User: What surface of Cu-Zn superoxide dismutase does this nanobody cover?
Target: MVKAVTVLRGDAKVSGTVIFEQASEGAPTTITYDITGNDANAKRGFHIHTFGDNTNGCTSAGPHFNPFGKTHGAPSDEARHVGDLGNIETDAQGNAKGTITDSLVQLIGPNSVIGRTVVVHAGTDDLGKGDNEESLKTGNAGPRPACGVIGISS
Starting binder: QVQLVESGGSLVQPGGSLRLSCAASGRTFRIGAMGWFRQAPGKEREFVAAINRWYDSTNYADSAKGRFTLSRDNTKNTVYLQMNSLKPDDTAVYYCAALEDGDGIRSEENYQYWGQGTQVTVSS

This is the structural model for those sequences.
Amino acid sequence: MVKAVTVLRGDAKVSGTVIFEQASEGAPTTITYDITGNDANAKRGFHIHTFGDNTNGCTSAGPHFNPFGKTHGAPSDEARHVGDLGNIETDAQGNAKGTITDSLVQLIGPNSVIGRTVVVHAGTDDLGKGDNEESLKTGNAGPRPACGVIGISS
Amino acid sequence: QVQLVESGGSLVQPGGSLRLSCAASGRTFRIGAMGWFRQAPGKEREFVAAINRWYDSTNYADSAKGRFTLSRDNTKNTVYLQMNSLKPDDTAVYYCAALEDGDGIRSEENYQYWGQGTQVTVSS
């Protein structure tokens, strides 16, 4: 069992925690998020970005984590970045709380996401289905109001 | 504290070509994407093209595809817009813009830094 955690912070009101748990190498990773301060009744892009580098805020985290050279997609798509976790959905108070189980995100092995950055975007991820070339790269999810580096947890 | 300076706007005949440039200075490490928007008389400003520095990818508005080419000089934080087969409808003030995160590059409201604009006029 490996556990990892990130605290999401940034220049905007969005903040929260994301907890990662993986039983063994190759097992699915359980991702539990509790995020506040978003707009009400919205969908917001939720991705793991390549670099655990916050020297320029969330910008220095770089692109989506994509070790297999795929295009951007939904979590359920065959073609997706490892970091492509879709959208979180906010309630009437602007809170998003939930659990994702994902087989591509790993805490153990050469493509571990420990030391990389979770980003919550200001816009909606179009899941690779948009009508422009950016859809297959970023999902047109917009700016990065909050992010956090993923660290090993007890 | 990023400054953007456009150049290259001119009067050209229909079918002609023109190359715009935009040089970024200041805290350029904050830039994740650079590109061009334009505003024709009486119209809202619209996206033309932008390059995403993280994905080394270029995006074009439908009106620009096949006629305009965006490129960059990595060593000078400069982007170039080569405009070919120009039409009267391309007449506008062209604005260079920069976006910190490199995400949402087609929406002008996401851009933090703007140049003063350069006039392109396509007419006989």

Reply: It covers a patch of loops and short helices. The binder's CDR2 lies against target Gly62 to His64, Glu134, Lys137 and Thr138, while CDR3 reaches target Thr59, Asn132, Glu134 and Gly142 to Arg144. Numbering is sequential along each chain, not an antibody scheme. All structures and binding effects here are predictions, and none is measured. Each mutant is built on the reference, the best design so far, and compared with it.

User: Would a binder with Glu100→Asn and Gly102→Tyr outcompete the starting design?

Reply: No, it is predicted to lose. In CDR3, Glu100 grazes target Thr59, and Gly102 grazes target Glu134 and Thr138. The mutant has no reliable pose. A bulky ring may not fit where glycine sits, but the pair cannot separate the two effects.

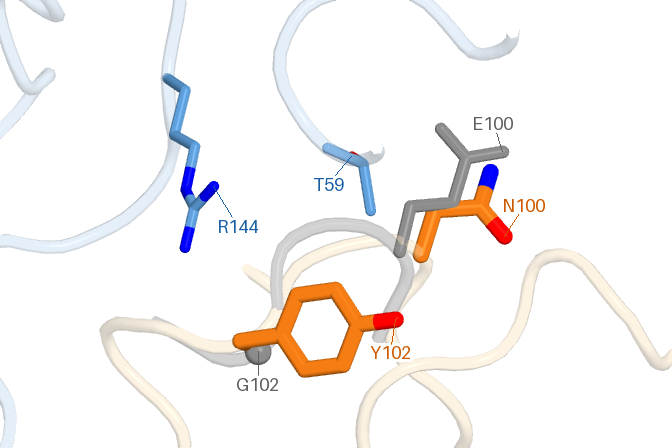
Gly102→Tyr and Glu100→Asn near target Thr59 and Arg144, with old side chains gray, new ones orange and target residues blue. The close-ups each come from a single predicted structure, whose polar contacts are dashed; the description keeps to bonds found in a majority of the models.

User: How does Asn52→Leu in CDR2 compare?

Reply: It probably outperforms the reference, and replaces it. Asn52 hydrogen-bonds to target Glu134, whereas leucine only brushes Glu134 and Lys137. Binder Asn59 also loses its hydrogen bond to Glu134, but the binder's Gly104 backbone gains one. Binder Ser57 now bonds to target Lys137, and Trp54 packs against target Phe51. The benefit seems to come from the surrounding loops settling differently.

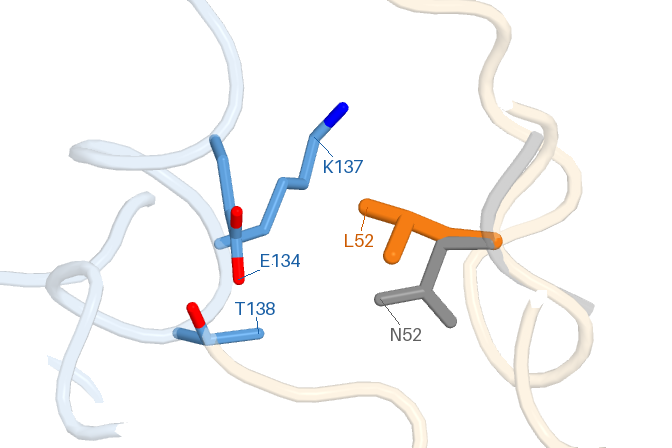
Asn52→Leu beside target Glu134, Lys137 and Thr138.

User: Would it bind better or worse after Gly102→Tyr with Gln112→Asp?

Reply: Much worse, by prediction. Binder Gln112 has no lasting target contact, while Gly102 lies close to the surface, and the mutant cannot be placed with confidence. Suspicion falls on the tyrosine, common to both losses.

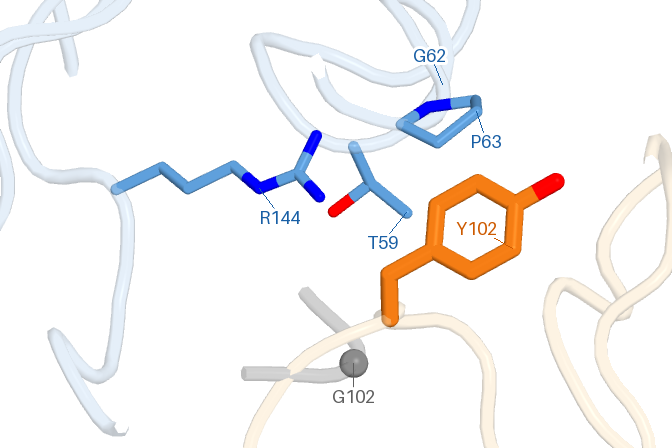
Gly102→Tyr with target Thr59, Gly62, Pro63 and Arg144.

User: With Leu52 in place, can I order Glu100→Asn and Gly102→Tyr without losing binding?

Reply: No, predicted binding drops sharply. The light contacts with target Thr59, Glu134 and Thr138 again give way to an uncertain pose, so Leu52 does not rescue this pair.

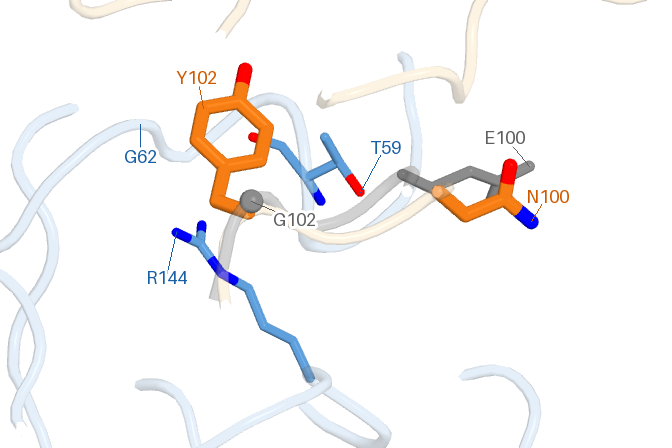
Gly102→Tyr and Glu100→Asn with target Thr59, Gly62 and Arg144.

User: Is Arg30→Ile with Glu100→Asn expected to enhance or reduce affinity?

Reply: It is expected to reduce it greatly. Arg30, in the binder's CDR1, skims target Asn56 and Thr59, and Glu100 skims Thr59. No dependable pose emerges. Such faint contacts do not explain the loss, and either substitution could contribute.

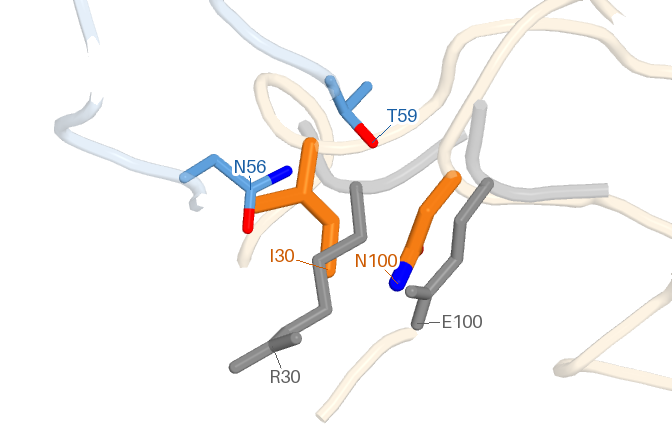
Arg30→Ile and Glu100→Asn near target Asn56 and Thr59.

User: Which way does affinity move with Gly102→Tyr alone?

Reply: Steeply downward, in the prediction. This substitution is enough by itself to leave the pose unresolved. Glycine lets CDR3 pass close to target Glu134 and Thr138 and permits backbone angles that other residues resist. Tyrosine could cost both room and flexibility.

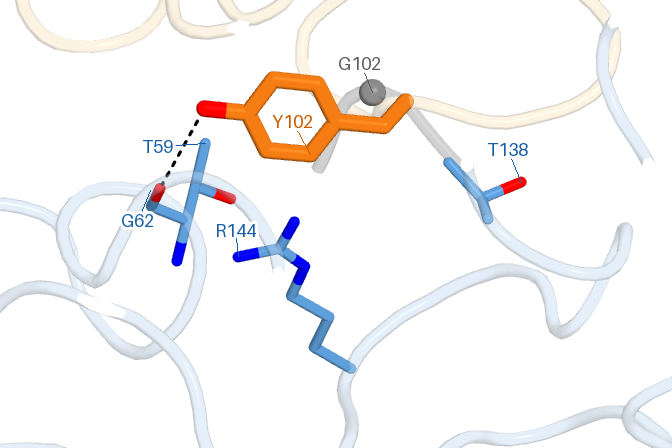
Gly102→Tyr with target Thr59, Gly62, Thr138 and Arg144.

User: Would Leu99→Phe with Glu100→Asn outcompete the reference?

Reply: Yes, by a wide predicted margin, and both are carried forward. Neither residue at binder position 99 holds a target contact, and Asn100 grazes target Thr59 just as glutamate does. Elsewhere, binder Leu52 now packs against target Glu134 and Trp54 against target Ser60, while the Ser57 hydrogen bond to target Lys137 and a backbone bond between Asp101 and target Arg144 drop out. The pair may reshape the base of CDR3, though neither can take sole credit. Asn100 is evidently acceptable in this setting.

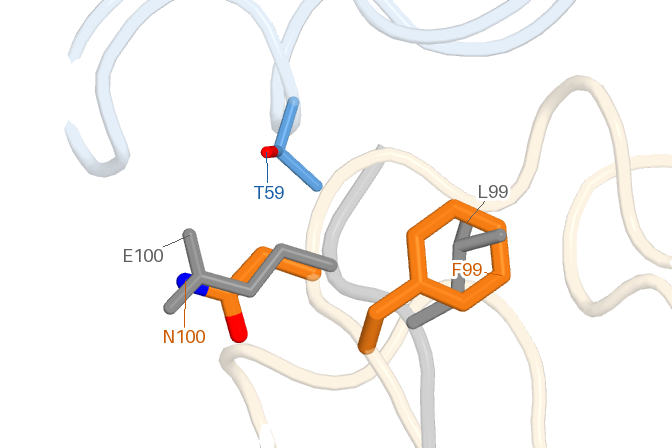
Glu100→Asn and Leu99→Phe near target Thr59.

User: How does Gly102→Asp fare?

Reply: It probably falls far below the reference. Gly102 lightly touches target Glu134, and with aspartate there is no convincing pose. Charge repulsion is possible, but neutral tyrosine also loses, so a need for glycine's size or flexibility is the simpler inference.

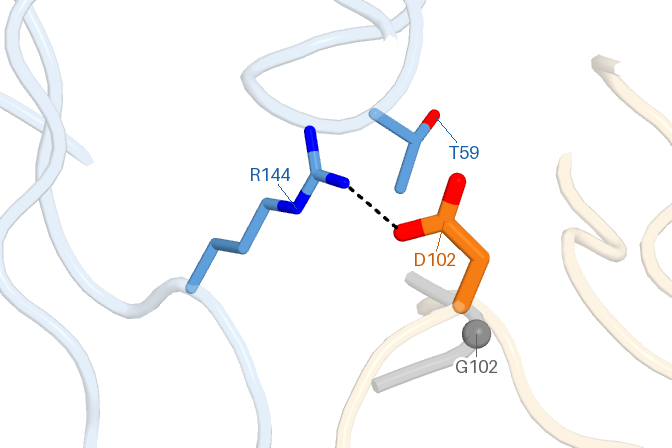
Gly102→Asp with target Thr59 and Arg144.

User: Better or worse after Asp101→Trp?

Reply: Far worse, the prediction says. Binder Asp101 hydrogen-bonds to target Thr59 and the backbone of Arg144, and packs against Pro143 and Arg144. The tryptophan mutant has no settled pose. A large ring presumably cannot reproduce the bonds of a small carboxylate in this polar spot.

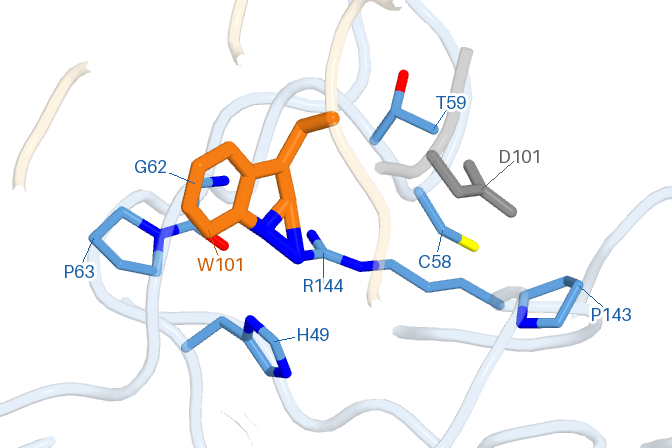
Asp101→Trp among target His49, Cys58, Thr59, Gly62, Pro63, Pro143 and Arg144.

User: Can I safely order Tyr55→Asn with Asp101→Ala?

Reply: No, binding likely drops a long way. Binder Tyr55 packs against target Pro63, Lys137 and Thr138 and hydrogen-bonds to the His64 backbone. Asparagine lacks that reach, and alanine lacks the polar group Asp101 offers target Thr59 and Arg144. The pose becomes uncertain, and the blame cannot be divided.

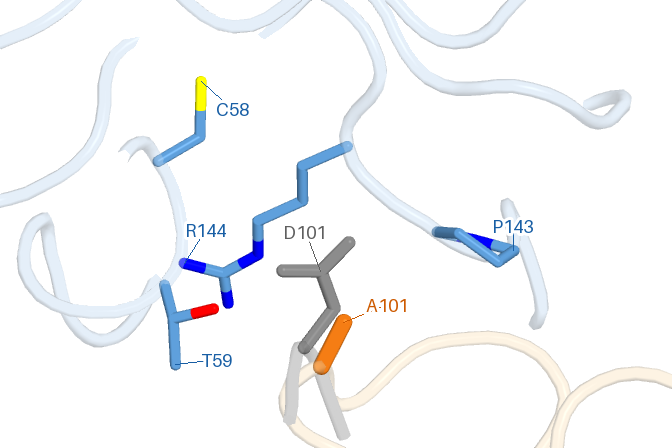
Asp101→Ala, overlaid on the earlier design's pose, with target Cys58, Thr59, Pro143 and Arg144.

User: Is Gly102→His with Asp103→Arg enhancing or reducing?

Reply: It is expected to be strongly reducing. Binder Asp103 forms a salt bridge with target Arg144 and rests against His121, Thr138 and Gly142. Arginine would set like charges together, while histidine adds bulk where Gly102 skims target Glu134. Either could explain why no reliable pose appears.

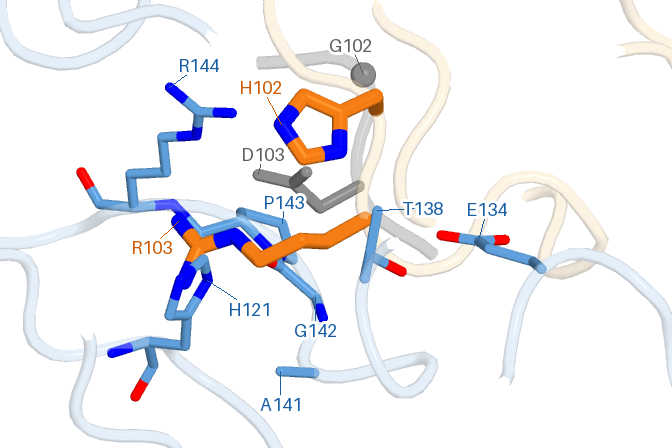
Asp103→Arg and Gly102→His, overlaid on the earlier design's pose, with target His121, Glu134, Thr138 and Ala141 to Arg144.

User: Where does affinity go with Arg30→Leu and Asn59→His?

Reply: Upward, as computed, making this the new reference. Leu30 keeps arginine's packing against target Asn56 but gives up the hydrogen bond it makes there. In CDR2, His59 trades asparagine's bond to the target Glu134 backbone for packing across Glu133, Glu134 and Lys137. A flat, polar ring may suit that charged helix, although the gain belongs to the pair.

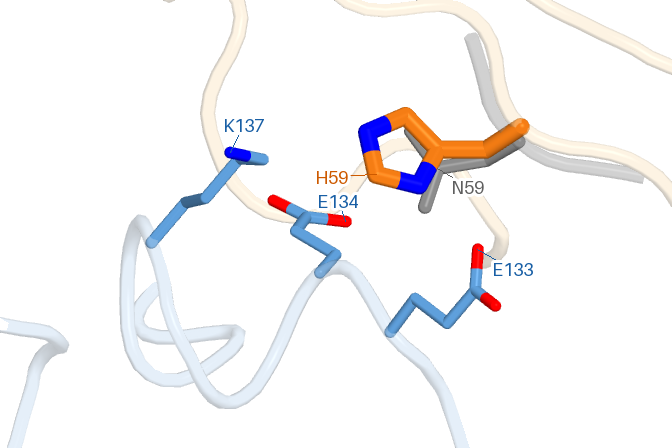
Asn59→His against target Glu133, Glu134 and Lys137.

User: Would the Tyr55→Gln mutant outcompete the reference?

Reply: No, it is predicted to lose badly. Tyrosine spans target Pro63, Lys137 and Thr138 while bonding to the His64 backbone, and the glutamine mutant cannot be placed reliably. Glutamine can hydrogen-bond too, which suggests that the ring's shape and reach matter.

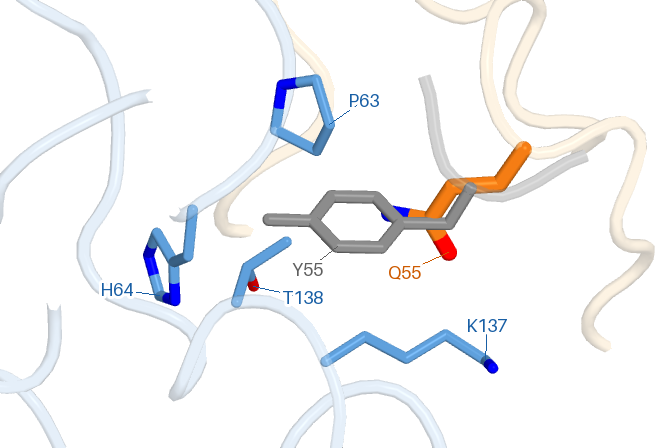
Tyr55→Gln, overlaid on the earlier design's pose, with target Pro63, His64, Lys137 and Thr138.

User: How do Trp54→Thr and His59→Arg compare with the reference?

Reply: Together they probably underperform it severely. Binder Trp54 covers target Phe51, Ser60, Gly62 and Pro63 and hydrogen-bonds to the Thr59 backbone. Threonine is too small to cover as much, and arginine replaces the ring lying on target Glu133, Glu134 and Lys137. No trustworthy pose results, and neither change is isolated.

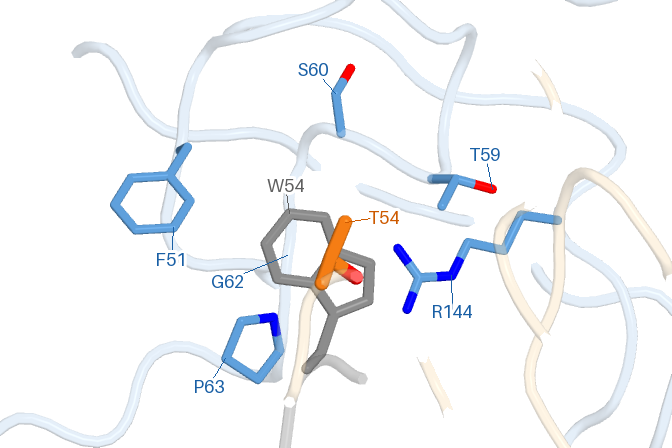
Trp54→Thr with target Phe51, Thr59, Ser60, Gly62, Pro63 and Arg144.

User: Would it bind better or worse after Arg106→Pro?

Reply: Much worse, as modelled. Binder Arg106 packs against target Asn132, while proline makes no lasting contact. The backbones of binder Gly104 and Ile105 lose their hydrogen bonds to target Glu134, and His59 leaves target Glu133. Binder Ser57 and His59 gain bonds to Glu134, and Phe99 meets target Pro143, apparently without compensating. Proline's rigid ring may distort this stretch of CDR3.

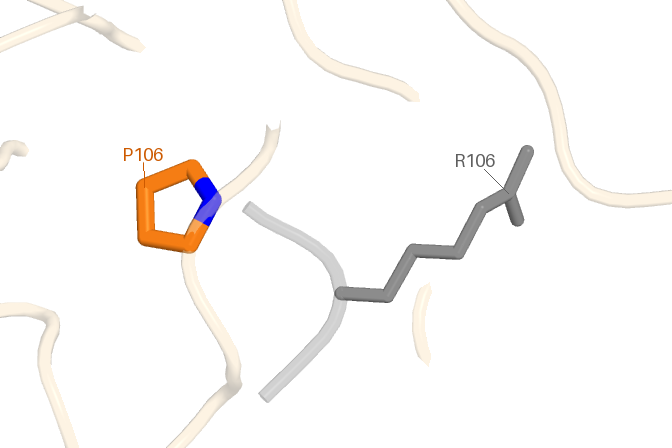
Arg106→Pro, with the old binder overlaid on the new pose and no target residue near enough to draw.

User: Can I order Leu52→Asn with Arg106→Pro and keep binding?

Reply: No, a large drop is predicted. The substitutions remove the side chains packed against target Glu134 and Asn132, and the pose is unresolved. This fits the separate comparisons, which favor leucine at 52 and arginine at 106.

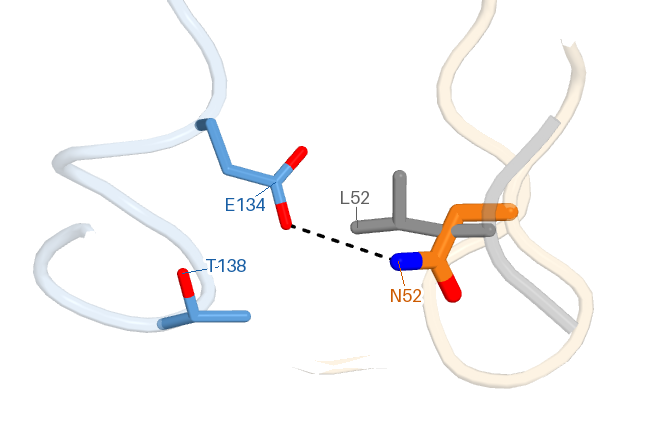
Leu52→Asn near target Glu134 and Thr138.

User: Is Asn100→Asp with Asn110→His enhancing or reducing?

Reply: It is expected to be neither, so the reference stays. Asp100 brushes target Thr59 and His110 packs against target Pro143, just as the asparagines do. Both binder positions seem to allow some variety.

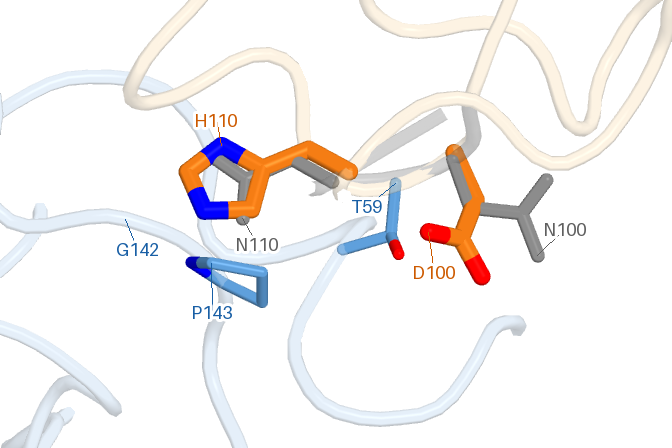
Asn110→His and Asn100→Asp with target Thr59, Gly142 and Pro143.

User: Which direction does affinity move with Ser57→Ile?

Reply: Sharply downward, by prediction. Binder Ser57 sits against target Lys137, and the isoleucine mutant has no well-defined pose. A larger, branched, nonpolar side chain may crowd this charged surface or disturb CDR2.

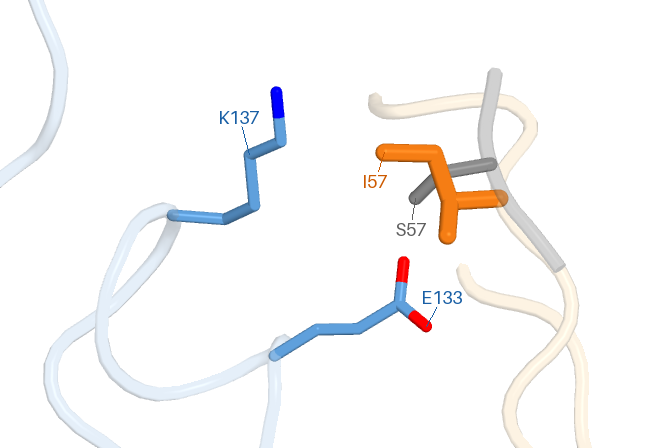
Ser57→Ile near target Glu133 and Lys137.

User: Which design comes out best, and what does this target want from a binder?

Reply: The best carries Arg30→Leu, Asn52→Leu, Asn59→His, Leu99→Phe and Glu100→Asn. It is predicted to bind far better than the start, with a confidently modelled interface.
Final binder: QVQLVESGGSLVQPGGSLRLSCAASGRTFLIGAMGWFRQAPGKEREFVAAILRWYDSTHYADSAKGRFTLSRDNTKNTVYLQMNSLKPDDTAVYYCAAFNDGDGIRSEENYQYWGQGTQVTVSS

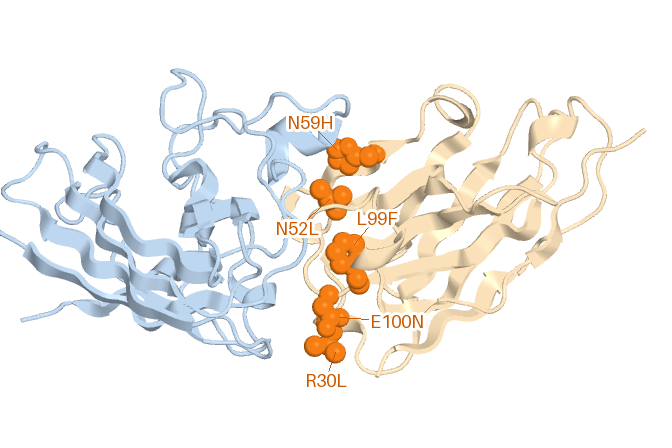
The final complex, with the target pale blue, the binder pale orange and side chains that differ from the start as orange spheres.

The predictions favor aromatic rings in CDR2, with Trp54 over target Phe51 and Ser60 to Pro63, and Tyr55 between target Pro63, Lys137 and Thr138. Along the target helix bearing Glu134 and Lys137, they favor Leu52, a small Ser57 and His59, the last gained together with Leu30.

In CDR3 they favor the short acids Asp101 and Asp103 around target Arg144, glycine between them, and Arg106 against target Asn132, with the Gly104 and Ile105 backbones bonding to target Glu134. Phe99 and Asn100 help as a pair despite little direct contact, and positions 100 and 110 leave some freedom.

They disfavor replacing Gly102, adding bulk at 57 or 101, swapping the Tyr55 ring for an amide, and putting proline at 106. Shrinking Trp54 and reversing the charge at 103 also look risky, though each appears only alongside another substitution.